# Substitutions in a minibinder against a PIN-family toxin

The target was a putative PIN-family toxin component of a toxin-antitoxin system from Bacteroidota: MKKSKCFVLDTNVIVSGILFPNSVPALAIKKAFNTGKVIVSEETMKELTRILSDNRFDKYVSFAKRQVFLLNFENVSEIVEHIDNVKLSRDPNDDKFLSLANSGKASAIITGDSDLLTLHPFGKIQIITPVEFLEKF

The starting design was a 75-residue minibinder: RRRRRAAAREARRVFRSGEPVSPDEMVELLRREIDRDEDGDGWEIMELTFEVFDSLDEGRQERFLALFRRAVRER

Predicted starting complex, target first:
Amino acid sequence: MKKSKCFVLDTNVIVSGILFPNSVPALAIKKAFNTGKVIVSEETMKELTRILSDNRFDKYVSFAKRQVFLLNFENVSEIVEHIDNVKLSRDPNDDKFLSLANSGKASAIITGDSDLLTLHPFGKIQIITPVEFLEKF
Amino acid sequence: RRRRRAAAREARRVFRSGEPVSPDEMVELLRREIDRDEDGDGWEIMELTFEVFDSLDEGRQERFLALFRRAVRER
Repeated sequence: MKKSKCFVLDTNVIVSGILFPNSVPALAIKKAFNTGKVIVSEETMKELTRILSDNRFDKYVSFAKRQVFLLNFENVSEIVEHIDNVKLSRDPNDDKFLSLANSGKASAIITGDSDLLTLHPFGKIQIITPVEFLEKF
Repeated sequence: RRRRRAAAREARRVFRSGEPVSPDEMVELLRREIDRDEDGDGWEIMELTFEVFDSLDEGRQERFLALFRRAVRER
């Protein structure tokens, strides 16, 4: 099957997957790349880069390995450059994922954030946990 | 496709064979696999990259990062 479906991964799912490679978040990331395209925006990549550059993770995954991941992740993800901003979540910081998913016509946003999950369904876009993603897709 | 999948296996096979391949050569091999694959074996390439990275000592890991950053930037 062609990879026609697009997925948005929230930052915490990505970070959890890197820190715990056999975890449910890690499996969800793998499935997203294997069954569709993972999409990103400048704003979501900036947040991911900032978080993964923080020294607090040094004892879990080396800085160099986190940097290799960031380069690789950006290279294999698809950037959506034209973003129509939305303001719908209780936490304005979460609006970037909604805006990205809407502009990129994502099939799903994969997140554990209750503020995002309460907005499900977002039009045709599923807002679901990593567990639900692994079960439904 | 079969070609896309065969190419990913070839890169993994070269790494797993134990042949002496410098960090420079392995980065170039990984970059070529990315460049050839329009549909993307993205996850397989990411997994292989981590396996290669983890096999290197700390000094070589830093060299790998520098080379990989340059290779990705030059795409």

The site was largely helical, with exposed hydrophobic target residues (F33, V68, F69, L71 and V76) lying among polar ones (K30, K65, Q67, N72 and N75). The binder covered it mainly with its third and fourth helices. All structures and binding outcomes here were computed, and none was measured.

## Trial 1: R1K

R1K left predicted affinity essentially unchanged. Neither side chain made steady contact with the target from the binder's N-terminus, and the positive charge was conserved. The starting design remained the current lead.

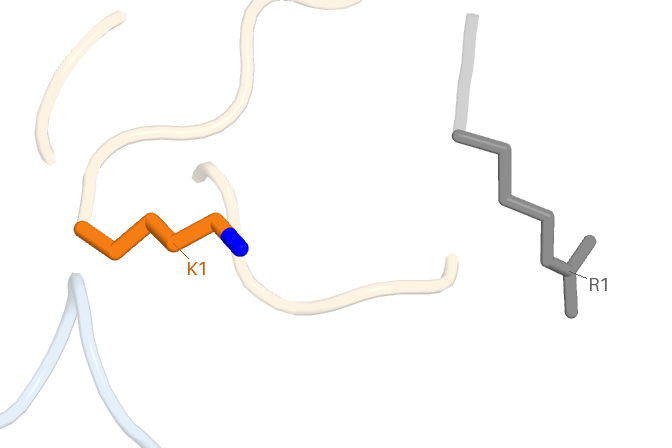
R1K, with the old binder laid onto the new pose and no target residue near enough to draw; close-ups show old side chains in gray, new ones in orange and target residues in blue. Here and below, any dashes link polar atoms that lie close in one sampled model; only those that persist from model to model count as bonds in the text.

## Trial 2: W43F

W43F was predicted to be harmless. In helix 3, the tryptophan had packed against target K30 and F33. Phenylalanine kept both and added I29, so a smaller aromatic ring apparently sufficed. With no clear gain, the substitution was not kept.

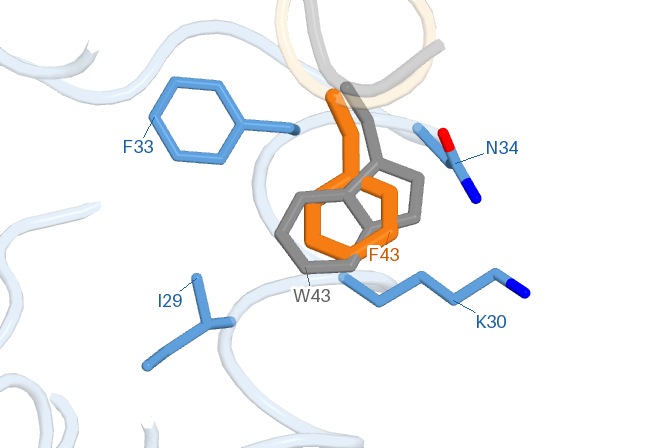
W43F beside target I29, K30, F33 and N34.

## Trial 3: L65A

With L65A, the modelled interaction held steady. This helix 4 leucine had touched target A64, Q67 and V68, whereas alanine reached only A64. The lost contacts seemed dispensable, but the current lead kept its leucine.

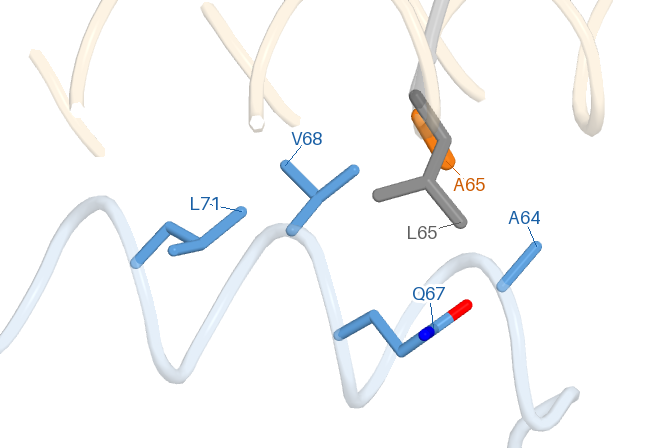
L65A with target A64, Q67, V68 and L71.

## Trial 4: R75N

R75N made no appreciable difference to expected affinity and was not adopted. The binder's terminal arginine had hydrogen-bonded to target N75, while the shorter asparagine found no steady partner. A bond from an exposed chain end may have been worth little.

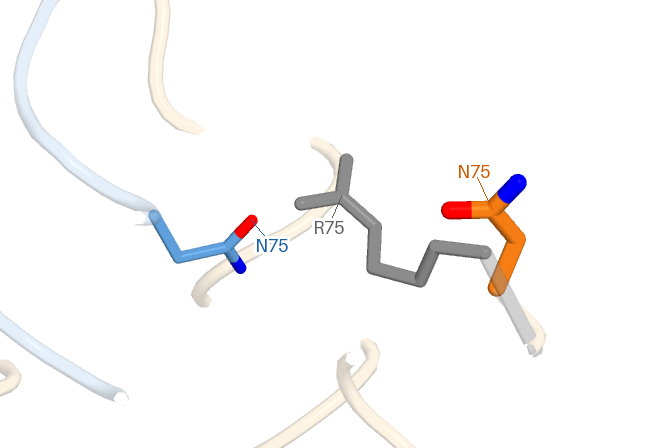
R75N near target N75.

## Trial 5: D54Y

D54Y was expected to reduce affinity sharply. The helix 3 aspartate had formed a salt bridge with target K65, and the variant could not be placed confidently. Losing the charge pair was a plausible cause, as was the bulk of tyrosine.

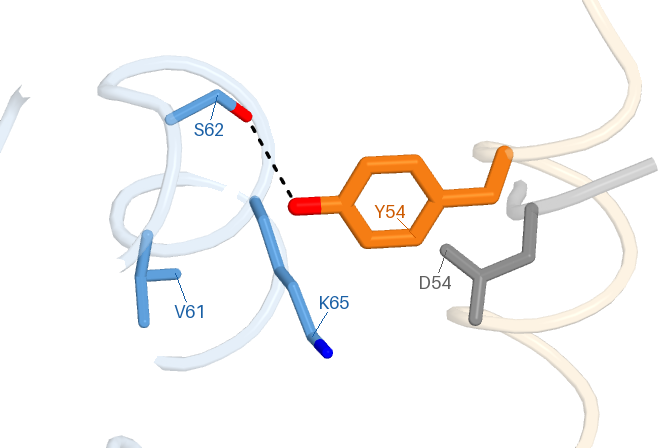
D54Y with target V61, S62 and K65.

## Trial 6: F50A/F53D

F50A/F53D was predicted to be very harmful. Binder F50 had rested on target K65 and F69, and F53 on A64, K65 and V68. No reliable pose remained. Removing two rings and introducing a carboxylate probably spoiled this largely nonpolar packing, though the two effects could not be separated.

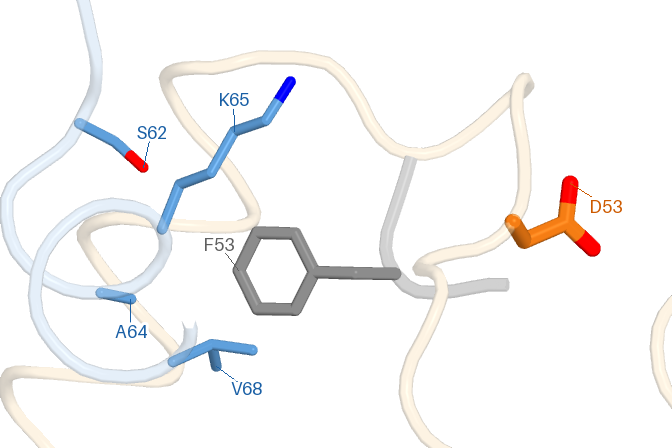
F53D, laid onto the earlier design's pose, with target S62, A64, K65 and V68.

## Trial 7: R69W

The modelled interaction became much weaker with R69W. The helix 4 arginine had lain against target L71, a contact its long aliphatic stem could supply. Tryptophan offered more hydrophobic surface, yet left the binding mode uncertain, perhaps because it lacked arginine's flexibility or charge.

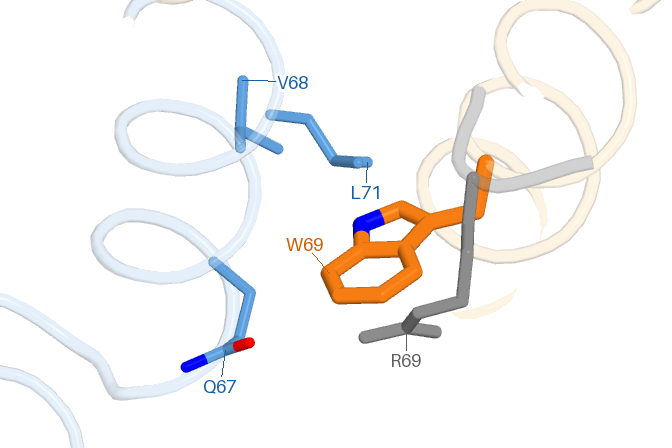
R69W beside target Q67, V68 and L71.

## Trial 8: M46E

M46E was expected to be a far weaker binder. The helix 3 methionine had nestled among target F33, F69, N72 and V76, and glutamate yielded no trustworthy pose. Burying a charge in such hydrophobic surroundings would likely cost much of its hydration without compensation.

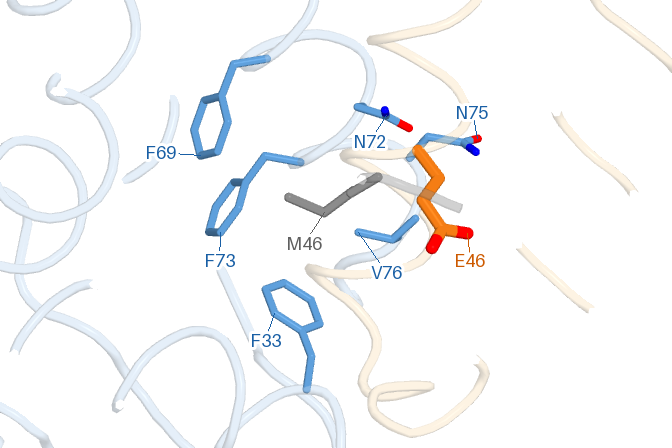
M46E, laid onto the earlier design's pose, among target F33, F69, N72, F73, N75 and V76.

## Trial 9: R36V

R36V was predicted to be harmful, and its placement was uncertain. The arginine had no steady target partner, so contacts did not explain the result. Beta-branched valine may have suited the end of helix 2 poorly.

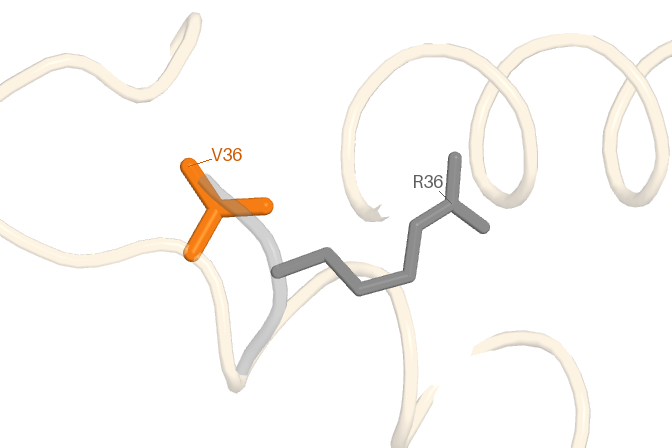
R36V, laid onto the earlier design's pose, with no target residue in drawing range.

## Trial 10: R69L

R69L was expected to reduce affinity greatly. Leucine might have seemed a natural replacement for arginine against target L71, but no convincing pose emerged. With both a large and a medium hydrophobe faring badly, the position appeared to need arginine's reach or polar tip.

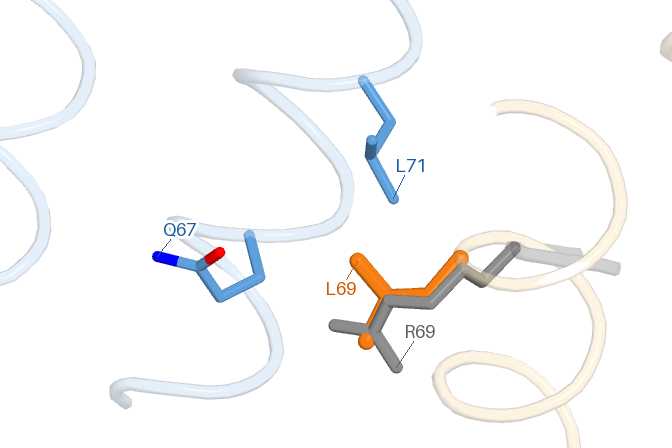
R69L near target Q67 and L71.

## Trial 11: D37Q

D37Q made the modelled interaction much stronger. In the loop before helix 3, the aspartate had made no steady target contact. Glutamine hydrogen-bonded to the backbone of target N75 and packed against V76, probably helped by its extra length and an amide able to donate a hydrogen bond.

Nearby, binder D39 gained a hydrogen bond to target S4 and packing against S4 and K37, while binder M46 lost contact with F69. This variant became the current lead.

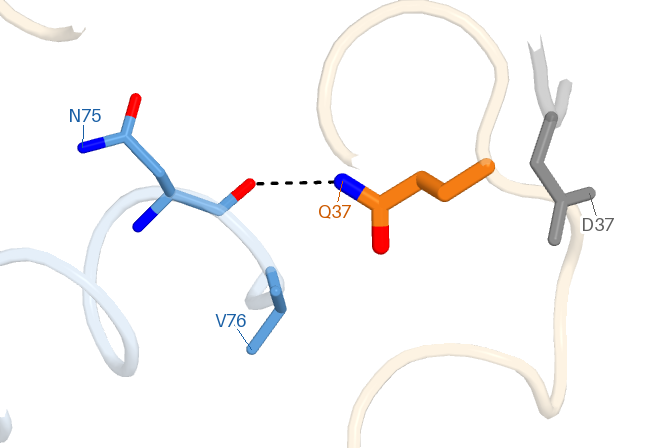
D37Q with target N75 and V76.

## Trial 12: W43E

W43E was predicted to be strongly harmful. In the current lead, the tryptophan covered target I29, K30 and F33. Glutamate retained K30 and F33 but exchanged I29 for N34, and binder M46 regained target F69. A carboxylate was presumably a poorer cover for this patch, at least in this sequence background.

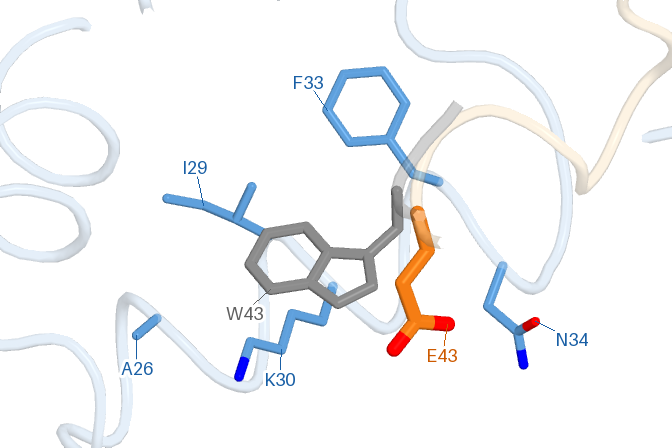
W43E with target A26, I29, K30, F33 and N34.

## Trial 13: G40Y/M46D

G40Y/M46D was expected to bind far more weakly, and its pose was unresolved. Binder G40 had only grazed target F33, N34 and G36, while M46 had packed against F33, N72, F73 and V76. An acid at position 46 echoed trial 8, but replacing a loop glycine with tyrosine could also have contributed.

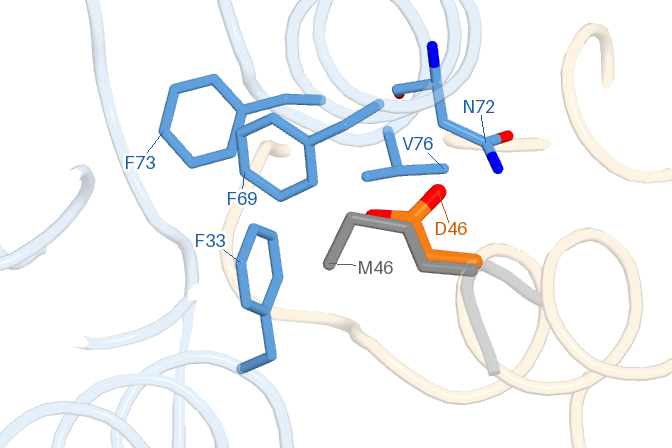
M46D, laid onto the earlier design's pose, among target F33, F69, N72, F73 and V76.

## Trial 14: V14L

V14L weakened the modelled interaction considerably. Neither residue contacted the target steadily from helix 1, yet binder Q37 lost its backbone hydrogen bond, D39 its packing on target S4, and V72 its contact with L71. New contacts from binder M46 to F69 and F50 to V68 did not compensate. The larger side chain may have shifted the binder's own helices.

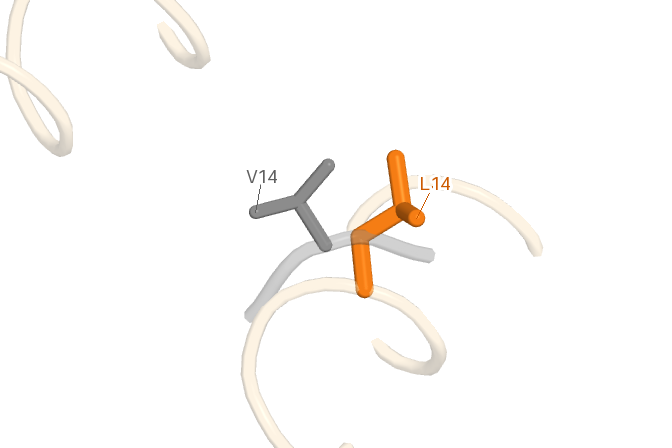
V14L, with no target residue close enough to draw.

## Trial 15: D35R

Expected affinity fell steeply with D35R. This helix 2 position had no steady target contact before or after, but binder Q37 and R75 both lost their hydrogen bonds to target N75. The charge reversal may have disturbed the adjoining loop.

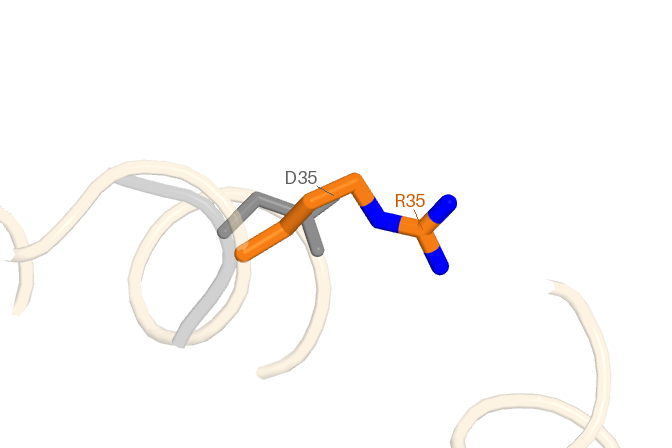
D35R, with no target residue in drawing range.

## Trial 16: D39P/W43E

D39P/W43E was predicted to be harmless but no improvement, and was not kept. Proline gave up the contacts with target S4 while staying against K37. E43 again touched K30, F33 and N34, and binder F50 gained target V68.

Since W43E alone had been so costly, D39P apparently offset it. The contacts did not show how; proline may have stiffened the loop or relieved a local excess of negative charge.

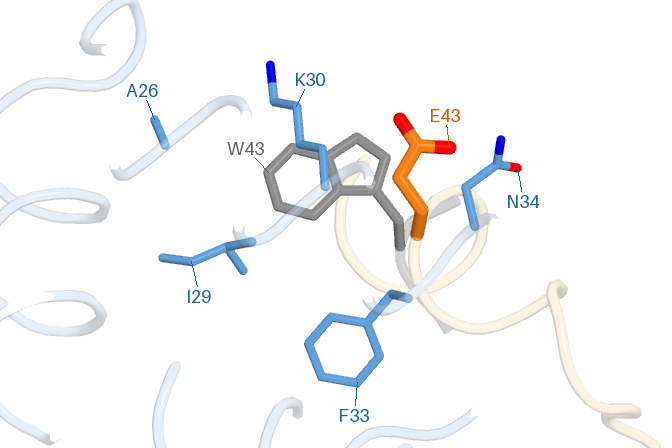
W43E in the double variant, with target A26, I29, K30, F33 and N34.

## Trial 17: T49Q

T49Q was predicted to do substantial harm. The helix 3 threonine had both hydrogen-bonded to and packed against target N72. Glutamine could also form hydrogen bonds, but no dependable pose was found, suggesting that it was too long for this spot.

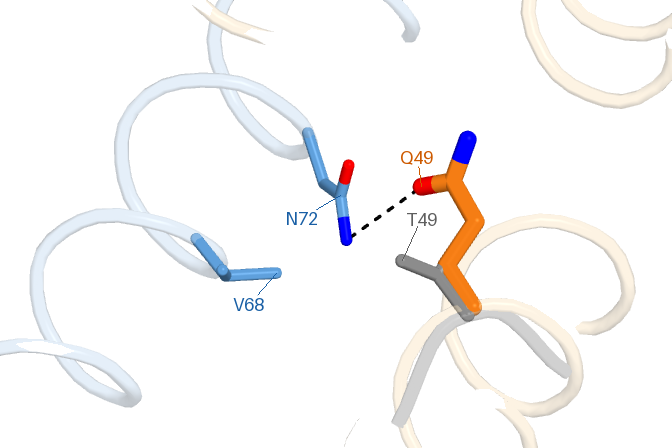
T49Q beside target V68 and N72.

## Trial 18: G42A/L65I

The modelled interaction became far weaker with G42A/L65I. In helix 3, alanine packed against target F33 and V76, which glycine had only brushed. Isoleucine kept A64 and V68 but lost Q67. Binder M46 and F50 gained F69 and V68, respectively, but Q37 lost its backbone hydrogen bond, I45 left V76, and F64 left V68.

The earlier tolerance of L65A hinted that the added methyl at position 42 wedged the surfaces apart, but neither substitution was tried alone.

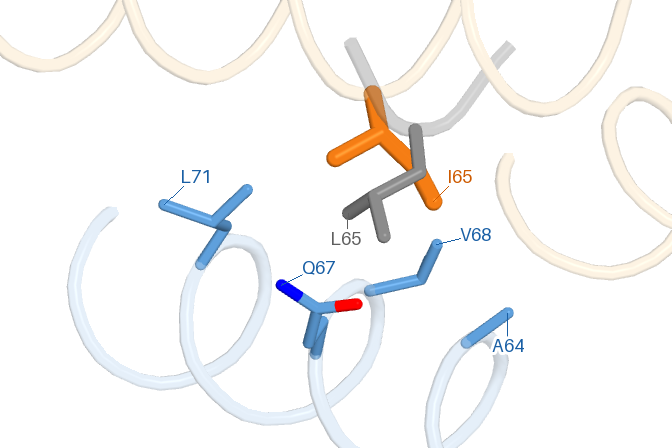
L65I with target A64, Q67, V68 and L71.

## Trial 19: D39P/V72L

D39P/V72L was expected to enhance affinity, and it became the current lead. Proline only skimmed target S4 and K37, giving up aspartate's hydrogen bond. In helix 4, leucine packed against target L71 and N75, as valine had. A stiffer loop, fuller packing or leucine's greater helix preference could have helped, but neither substitution could be credited separately.

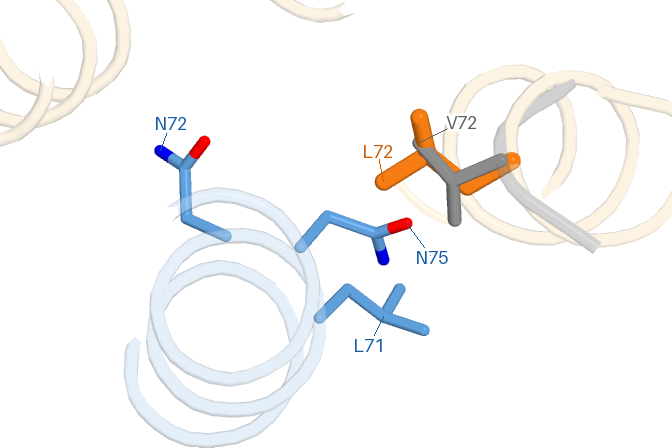
V72L beside target L71, N72 and N75.

## What the predictions favored at this target

The best design carried D37Q/D39P/V72L. It had a confidently modelled interface and was predicted to bind much more strongly than the start.

Its sequence was: RRRRRAAAREARRVFRSGEPVSPDEMVELLRREIDRQEPGDGWEIMELTFEVFDSLDEGRQERFLALFRRALRER

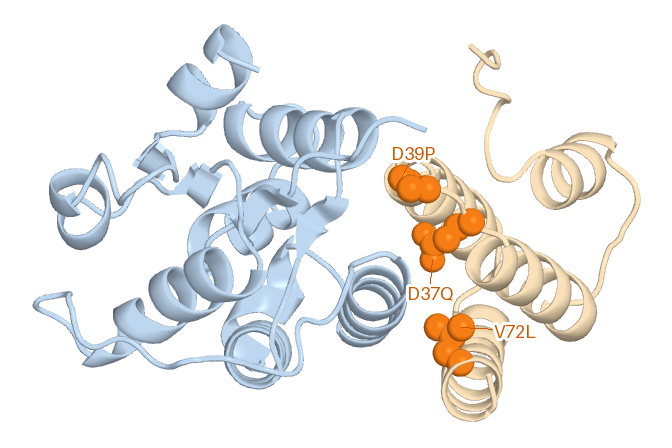
The final complex, with the target pale blue, the binder pale orange and side chains that differ from the start as orange spheres.

The predictions favored a hydrophobic center on helix 3: binder M46 among target F33, F69, F73 and V76, with F50 and F53 across K65, V68 and F69. Position 43 accepted either aromatic tried, but tolerated glutamate only alongside P39. On helix 4, binder F64, F68 and L72 covered target V68 and L71, although only position 72 was varied.

Around that center, the models preferred well-matched polar side chains: binder Q37 reaching the backbone of target N75, compact T49 against N72, acidic D54 opposite K65, and R69, which in the final model lay on L71 and hydrogen-bonded to Q67. The side chains of binder R1, L65 and R75 seemed to matter less.

The predictions argued against acids in the hydrophobic center, hydrophobes in place of binder D54 or R69, a longer side chain at 49, and possibly added bulk at 40 or 42. They also favored keeping binder V14, D35 and R36, whose replacements lowered predicted affinity even though those residues made no steady contact with the target.